Scientist: The target is dihydroneopterin aldolase from an Opitutae bacterium.

Target sequence: MPLQKGLKSSAFMMFQKPRKPSKSQRNSQLMLKVSRKKHMGKILLEGIEVMVRIGLLEEELYAPQDLLLSVEIEHDFSKITETDEVEDGIDYRNIVDHTRDFSQAYDGKTLEKYASLLAEDLKGKFGAQRVRLSVDKPRYVKKLGLRQIRVEVEC

Starting minibinder: MRPRRDALDPKTPAELRAFAREIKRLLRRAHARGAISADAARRQIEQTDEALERGSRDLIRDQLAMLRARQ

The predicted pose of the binder on its target:
Amino acid sequence: MPLQKGLKSSAFMMFQKPRKPSKSQRNSQLMLKVSRKKHMGKILLEGIEVMVRIGLLEEELYAPQDLLLSVEIEHDFSKITETDEVEDGIDYRNIVDHTRDFSQAYDGKTLEKYASLLAEDLKGKFGAQRVRLSVDKPRYVKKLGLRQIRVEVEC
Amino acid sequence: MRPRRDALDPKTPAELRAFAREIKRLLRRAHARGAISADAARRQIEQTDEALERGSRDLIRDQLAMLRARQ
């Protein structure tokens, strides 16, 4: 009982069947080919909880504070949509793990710098075309009676 | 990278409570040594208790690891 041998190649070949296509079929195949070459997509991870040392006081460098992050990564999906292999795209677990590792190693004063450095690091690490990073301070919301305190950066 | 996260990940509520107890022990010790103020220790314990109530395993795991790195 053969499964669909050559699934990745056969799917492409079946849509392009080598018979002489009509003018309408040629146009459709050209549009599909252009689509597959540029398949930009976004991965959005919301609610990454991290611990980070941020503040002006020495004790703030000793005892970390919690932050809530959302990461949007814009990336070319063309290869992974052809191969269906995780290695050809970006594994969500690696984004989360790297974000947490960066945060655990970080020492600094301002949230704006942390967010900017992390966003640039994610962009370079994962080869993203664009990164949007949102950082929420949930404890400040409680303390100040606000709905939301959020720093956003894009690179 | 992976062994650090997977090896120290508390899987049960009992394990999570044990991590929280160790965090509190380290915070009391840090205060006794003058590394943090009484107010900072209190705030950190509140942070730990809130994370425990939510079941935030990742936060408790990371908090413990970061405090141990300072010991």

All structures and binding effects here are model predictions, not experimental findings.

Would A38D with A51N be a step backward for this binder?

Colleague: No, a predicted step forward, and both changes join the working design. They lie in the binder's second helix, where neither alanine has a steady target contact. D38 has none either, while N51 grazes target M51 and D66. Elsewhere, binder Q47 gains a hydrogen bond to target R139 but leaves M51, binder L67 reaches target A63, and binder S56 loses its hydrogen bond to target E49. The benefit may be indirect, and neither change can claim it alone.

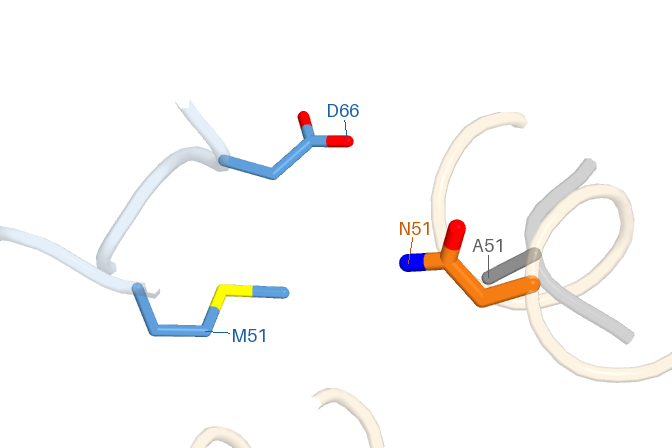
A51N near target M51 and D66, with the old side chain gray, the new one orange and target residues blue. Dashes in these pictures mark polar contacts in a single prediction; the description keeps to bonds found in a majority of the models.

Scientist: Is the R54H and L59I variant worth pursuing?

Colleague: No, it is predicted to bind worse. In the second helix, histidine loses R54's salt bridge to target E49. In the third, L59 rests against the target's strand residues E49, V50, M51 and D66, and isoleucine no longer reaches D66. Binder Q47 also loses its hydrogen bond to R139. Either change could be responsible.

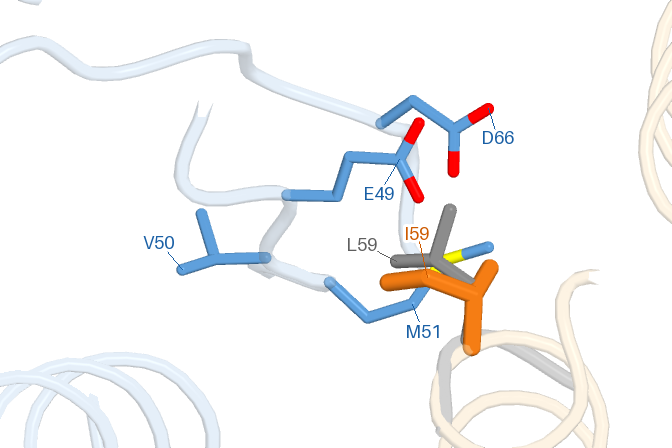
L59I with target E49, V50, M51 and D66.

Scientist: Rank L27K with R70Q against the working design: which binds more strongly?

Colleague: The working design, by a wide predicted margin; the variant has no reliable placement on the target. L27, in the first helix, only brushes target A63. R70, in the third, lies against target R53 and Y62, hydrogen-bonds to L61's backbone and forms a salt bridge with D107. Glutamine cannot supply that charge, though putting lysine in a hydrophobic position might also hurt.

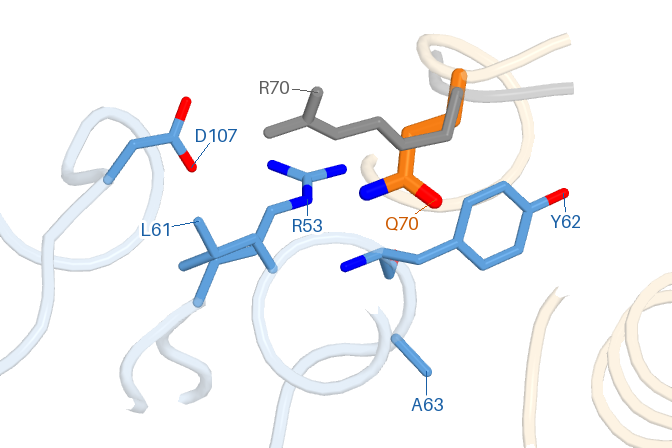
R70Q overlaid on the working design's pose, with target R53, L61, Y62, A63 and D107.

Scientist: For Q47K with L59A, which way does binding move?

Colleague: Sharply downward in the prediction, with no dependable pose. Binder Q47 touches target D66 and hydrogen-bonds to R139, so lysine would bring a positive charge close to that arginine. Alanine meanwhile removes most of the side chain that L59 lays across the target's strands. Both are plausible causes.

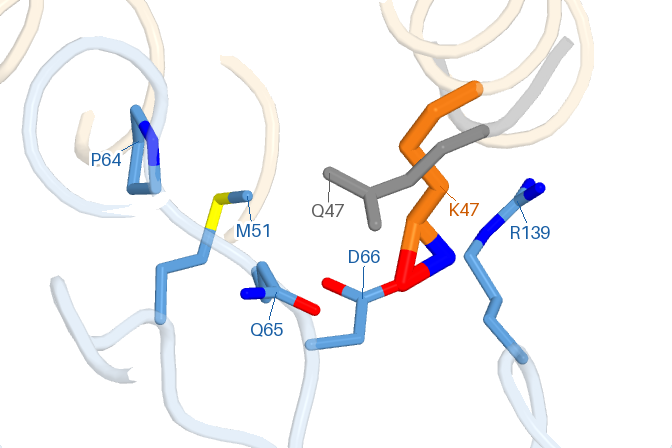
Q47K with target M51, P64, Q65, D66 and R139.

Scientist: Would R4E, L67Y and R70E together set the binder back?

Colleague: Yes, predicted binding worsens greatly, and no convincing complex emerges. R4, in the opening loop, has no lasting target contact. L67, in the third helix, fits against target A63 and P64, where tyrosine may be too bulky. R70E reverses the charge facing target D107, potentially turning attraction into repulsion.

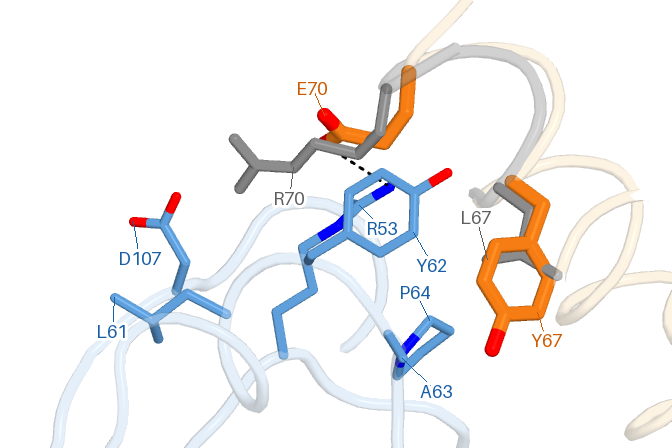
R70E and L67Y with target R53, L61, Y62, A63, P64 and D107.

Scientist: Is D62R worth pursuing for binding?

Colleague: Yes, it is predicted to bind better and enters the working design. In the third helix, D62 touches target M51 and hydrogen-bonds to Q104. Arginine keeps those interactions, extends alongside target R100 and forms a salt bridge with D101. Its length and positive charge probably let it use an acidic partner that aspartate cannot.

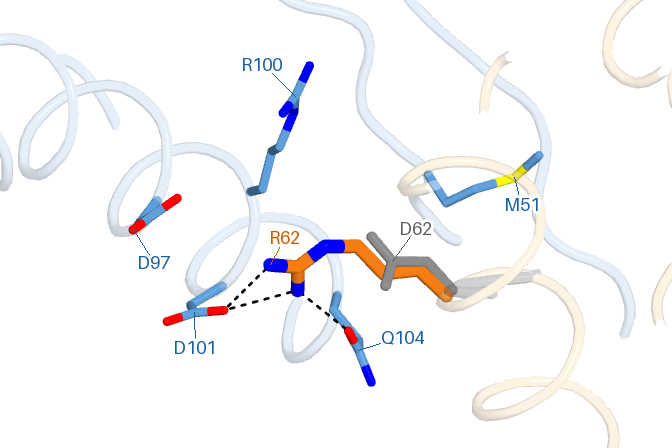
D62R with target M51, D97, R100, D101 and Q104.

Scientist: How does the Q63M, M66L and R70Q variant rank against the working design?

Colleague: The working design is predicted to bind far more strongly, and the variant's position is uncertain. All three changes are in the third helix. Q63 touches target M51, while M66 nestles among M51, V52, R53, P64 and Q104, its backbone hydrogen-bonding to R53. Branched leucine may fit there less well than flexible methionine, but R70's charge disappears too, so the cause is unresolved.

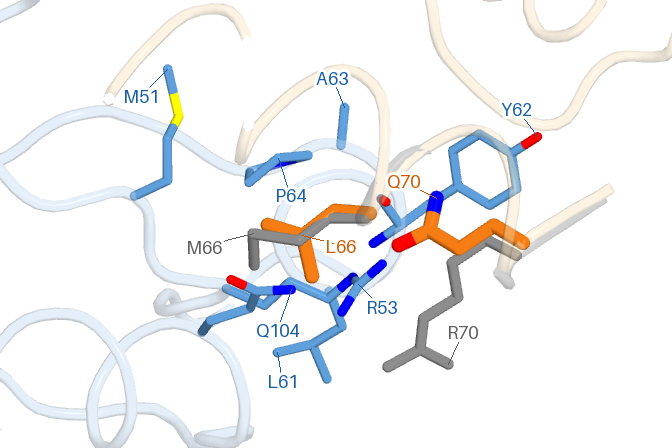
M66L and R70Q overlaid on the working design's pose, with target M51, R53, L61, Y62, A63, P64 and Q104.

Scientist: What direction does binding take with A40V and L59A?

Colleague: Steeply downward, the model says, without a trustworthy pose. A40, in the second helix, sits against target E59, and valine adds bulk there while suiting a helix less well. L59A again strips back the contact with target E49, V50, M51 and D66. Its recurrence makes it a suspect, though it has not appeared alone.

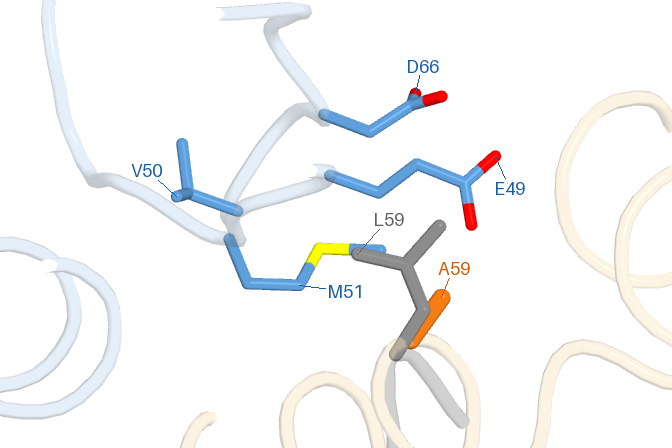
L59A overlaid on the working design's pose, with target E49, V50, M51 and D66.

Scientist: Would A40L be a step backward?

Colleague: No, more like standing still in predicted binding. Leucine keeps alanine's contact with target E59 and also reaches A63. There seems to be room for a larger side chain, but the added contact brings no clear benefit, so the working design keeps alanine.

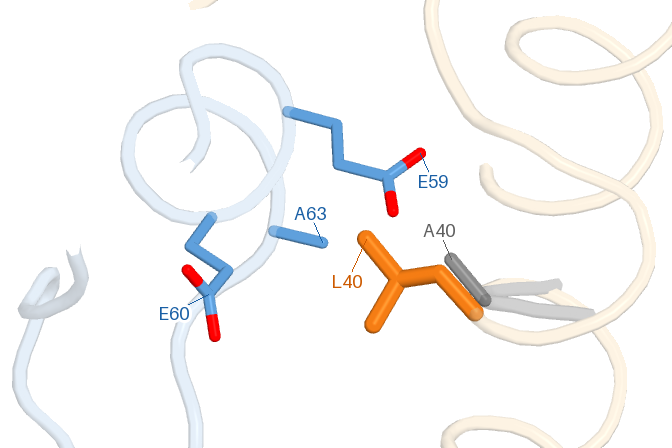
A40L with target E59, E60 and A63.

Scientist: Is R54N worth taking up?

Colleague: No, it is expected to bind worse. Arginine forms a salt bridge with target E49, despite lying near positively charged R139; asparagine makes no stable contact. The binder also shifts: its S37 switches hydrogen bonds from target E59 to E58, its I36 leaves E59, and its L27 meets Y62. The long, charged side chain may help hold this pose, which would fit the histidine variant too.

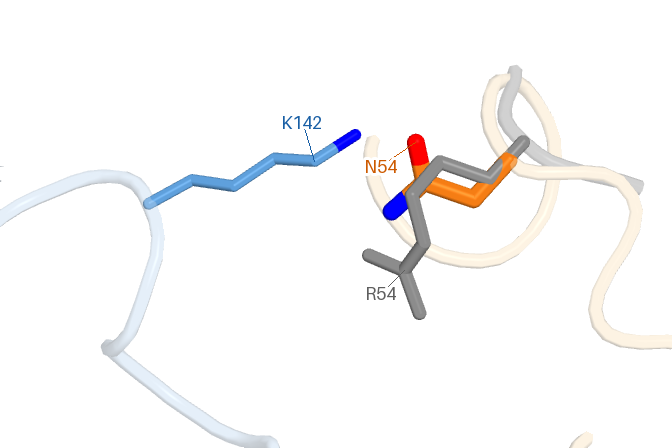
R54N near target K142, with the earlier binder superposed on the new pose.

Scientist: Which binds more strongly, L59V or the working design?

Colleague: The working design, by far, according to the model. Valine retains contact with target D66 but loses E49, V50 and M51. This isolates binder position 59 and suggests that leucine's reach and shape matter. The variants containing alanine or isoleucine there agree, although each includes another change.

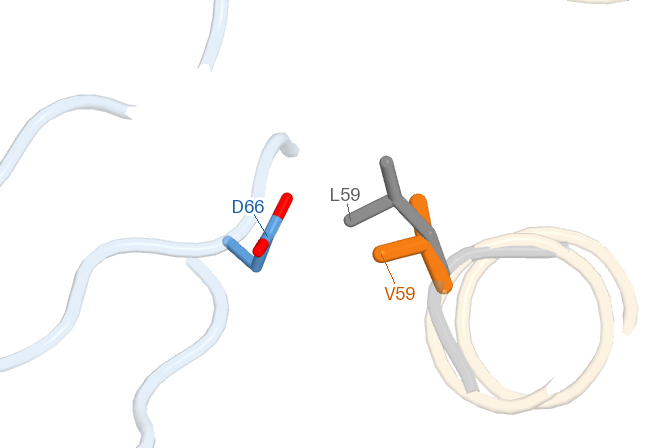
L59V near target D66, with the earlier binder superposed on the new pose.

Scientist: Does L27F move binding up or down?

Colleague: Neither way, in the prediction, so leucine stays. Where leucine just skims target A63, phenylalanine lies against both Y62 and A63. However, binder E50 loses its salt bridge to target R139, which may offset the added aromatic contact.

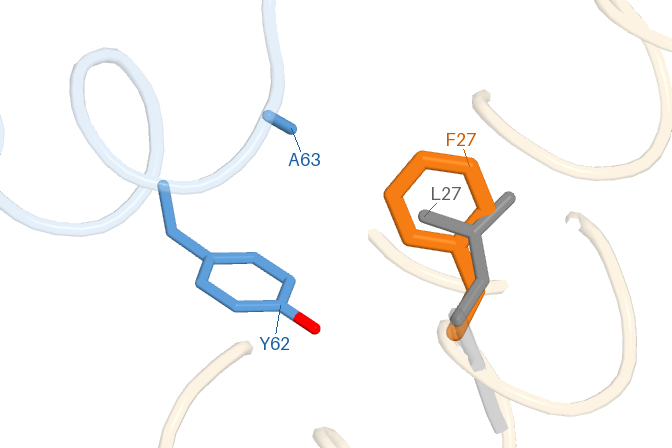
L27F with target Y62 and A63.

Scientist: Would L27F combined with D58M lose ground?

Colleague: Yes, a great deal of predicted binding, and the model cannot place the binder with confidence. D58, in the third helix, forms a salt bridge with target R100, which uncharged methionine cannot replace. Since L27F alone is neutral, D58M is the likely cause, at least in this combination.

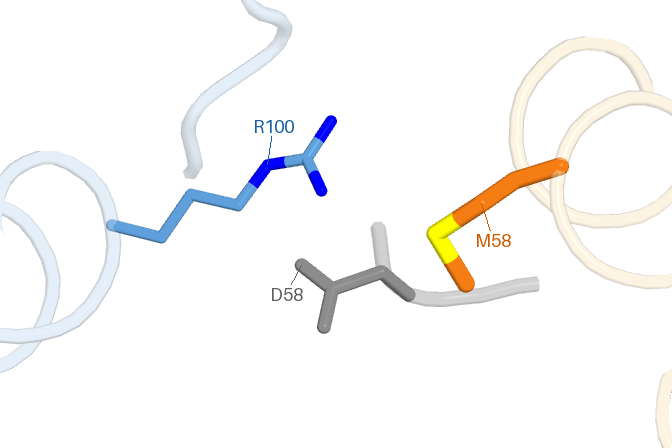
D58M overlaid on the working design's pose, with target R100.

Scientist: Is Q44M with L67I worth pursuing?

Colleague: No, modelled binding is weaker. Q44, in the second helix, touches target A63 and hydrogen-bonds to P64's backbone; methionine keeps only the A63 contact. L67 now spans target Y62, A63 and P64, whereas isoleucine reaches only A63. Both changes loosen the hold on the same short stretch, and their effects cannot be separated.

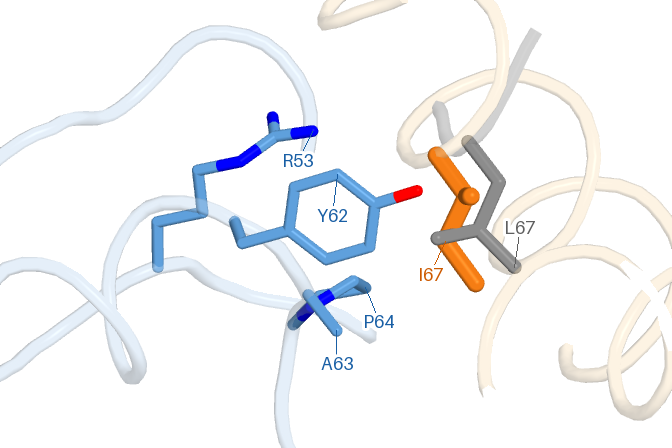
L67I with target R53, Y62, A63 and P64.

Scientist: Where does the I36Y, Q44Y and M66L variant stand against the working design?

Colleague: Far behind in predicted binding, with no credible pose. I36, in the loop between the first two helices, contacts target E59 and Y62. Tyrosines there and at binder position 44 could crowd the interface and disrupt the hydrogen bond to P64. M66L again alters the side chain wedged between target M51, R53 and P64, but the blame cannot be assigned.

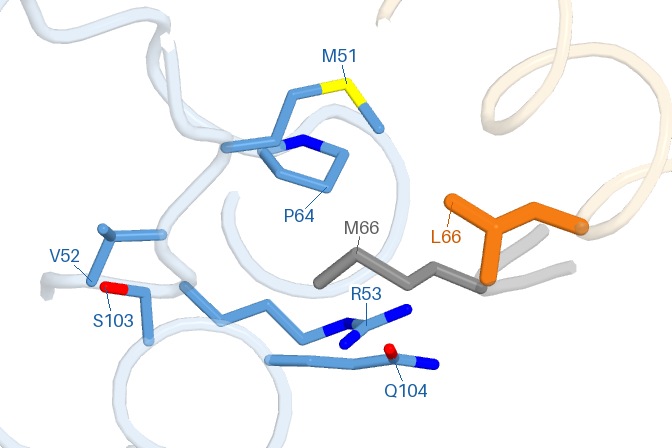
M66L with target M51, V52, R53, P64, S103 and Q104.

Scientist: For A35Q, S37Q and L67V, what is the direction of any effect on binding?

Colleague: Strongly downward, as computed, and the docking is unreliable. In that same binder loop, A35 sits against target Y62, and S37 hydrogen-bonds to E59 through both backbone and side chain. Longer glutamines may spoil this close fit, while valine may be too short to cover target Y62, A63 and P64 as L67 does.

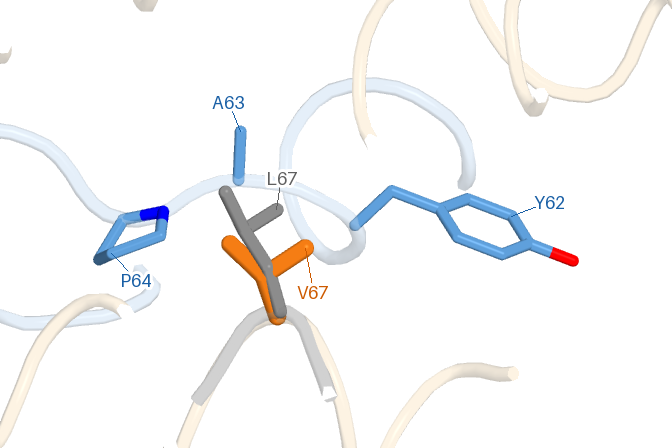
L67V with target Y62, A63 and P64.

Scientist: Would A41L, R43K and Q63A be a step backward?

Colleague: No, the prediction is a step forward, and all three are kept. In the second helix, position 41 makes no steady target contact before or after, and lysine only grazes target Y140, which R43 leans against. Binder A63 preserves glutamine's contact with target M51. Elsewhere, binder Q47 gains contact with target Q65 and R54 forms a salt bridge with D66, while R70 loses its bridge to D107. The smaller alanine might let the helices settle differently, but no single change is shown to be responsible.

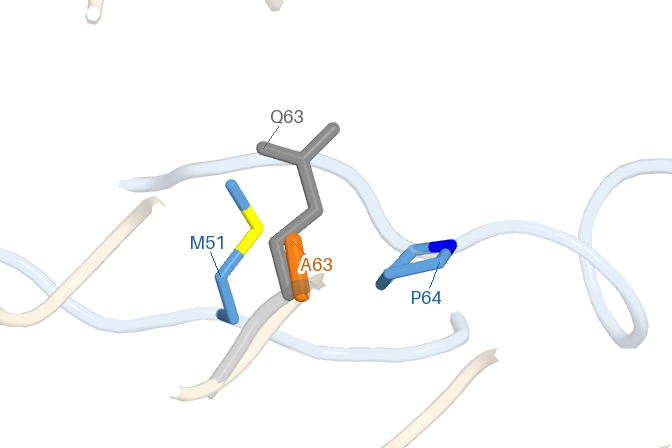
Q63A with target M51 and P64.

Scientist: Is A40L worth pursuing on this working design?

Colleague: Yes, here it is predicted to bind better, and it is kept. Leucine touches target E59, just as alanine does, while binder I36 loses its E59 contact. These contacts do not explain the gain. Since the same change is neutral before A41L, R43K and Q63A, its value may depend on the surrounding residues.

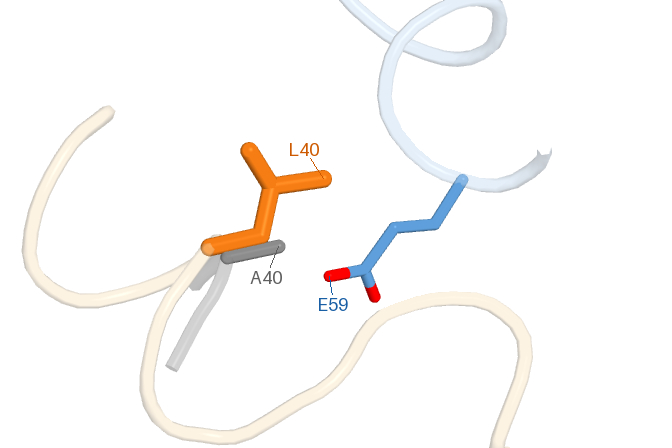
A40L with target E59.

Scientist: Which design comes out best overall?

Colleague: The one carrying A38D, A40L, A41L, R43K, A51N, D62R and Q63A. It is predicted to bind far better than the starting design, with a confidently modelled interface.

Its sequence: MRPRRDALDPKTPAELRAFAREIKRLLRRAHARGAISDDLLRKQIEQTDENLERGSRDLIRRALAMLRARQ

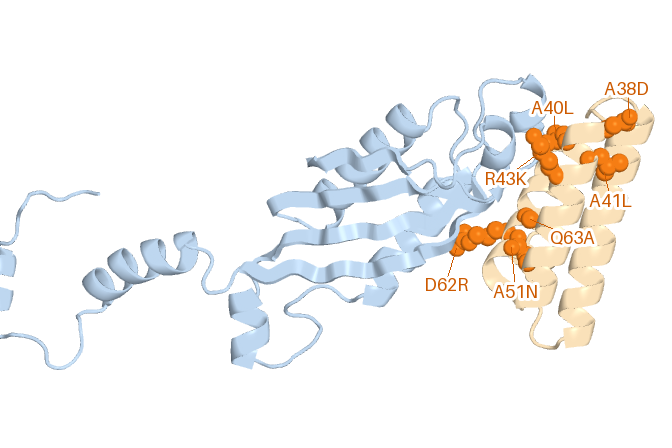
The whole final complex, with the target pale blue, the binder pale orange and side chains that differ from the start as orange spheres.

Scientist: What does this target want from a binder?

Colleague: The predictions favor hydrophobic contact along the third helix, flanked by matching charges. Leucine at binder position 59 covers target E49, V50, M51 and D66, and shortening it to valine is very costly. Binder D58 pairs with target R100, and R62 with D101. Binder M66 and L67 cover the surface around target M51, R53, Y62 and P64, with R70 also against Y62; these look worth keeping, though they are only ever altered alongside other changes.

In the second helix, the predictions favor glutamines at 44 and 47, which hydrogen-bond to the target backbone at P64 and D66, while E50 pairs with target R139. Arginine is preferred at 54, although its salt bridges are absent from the final model. Binder A35 and I36 meet target Y62, S37 hydrogen-bonds to E59, and leucine at 40 helps in the final setting.

They argue for avoiding shorter or beta-branched residues at 59 and, more tentatively, at 67, as well as removing the charge at 54, 58 or 70, or enlarging the loop residues at 35 to 37. Extra contact alone, as with L27F, need not improve predicted binding.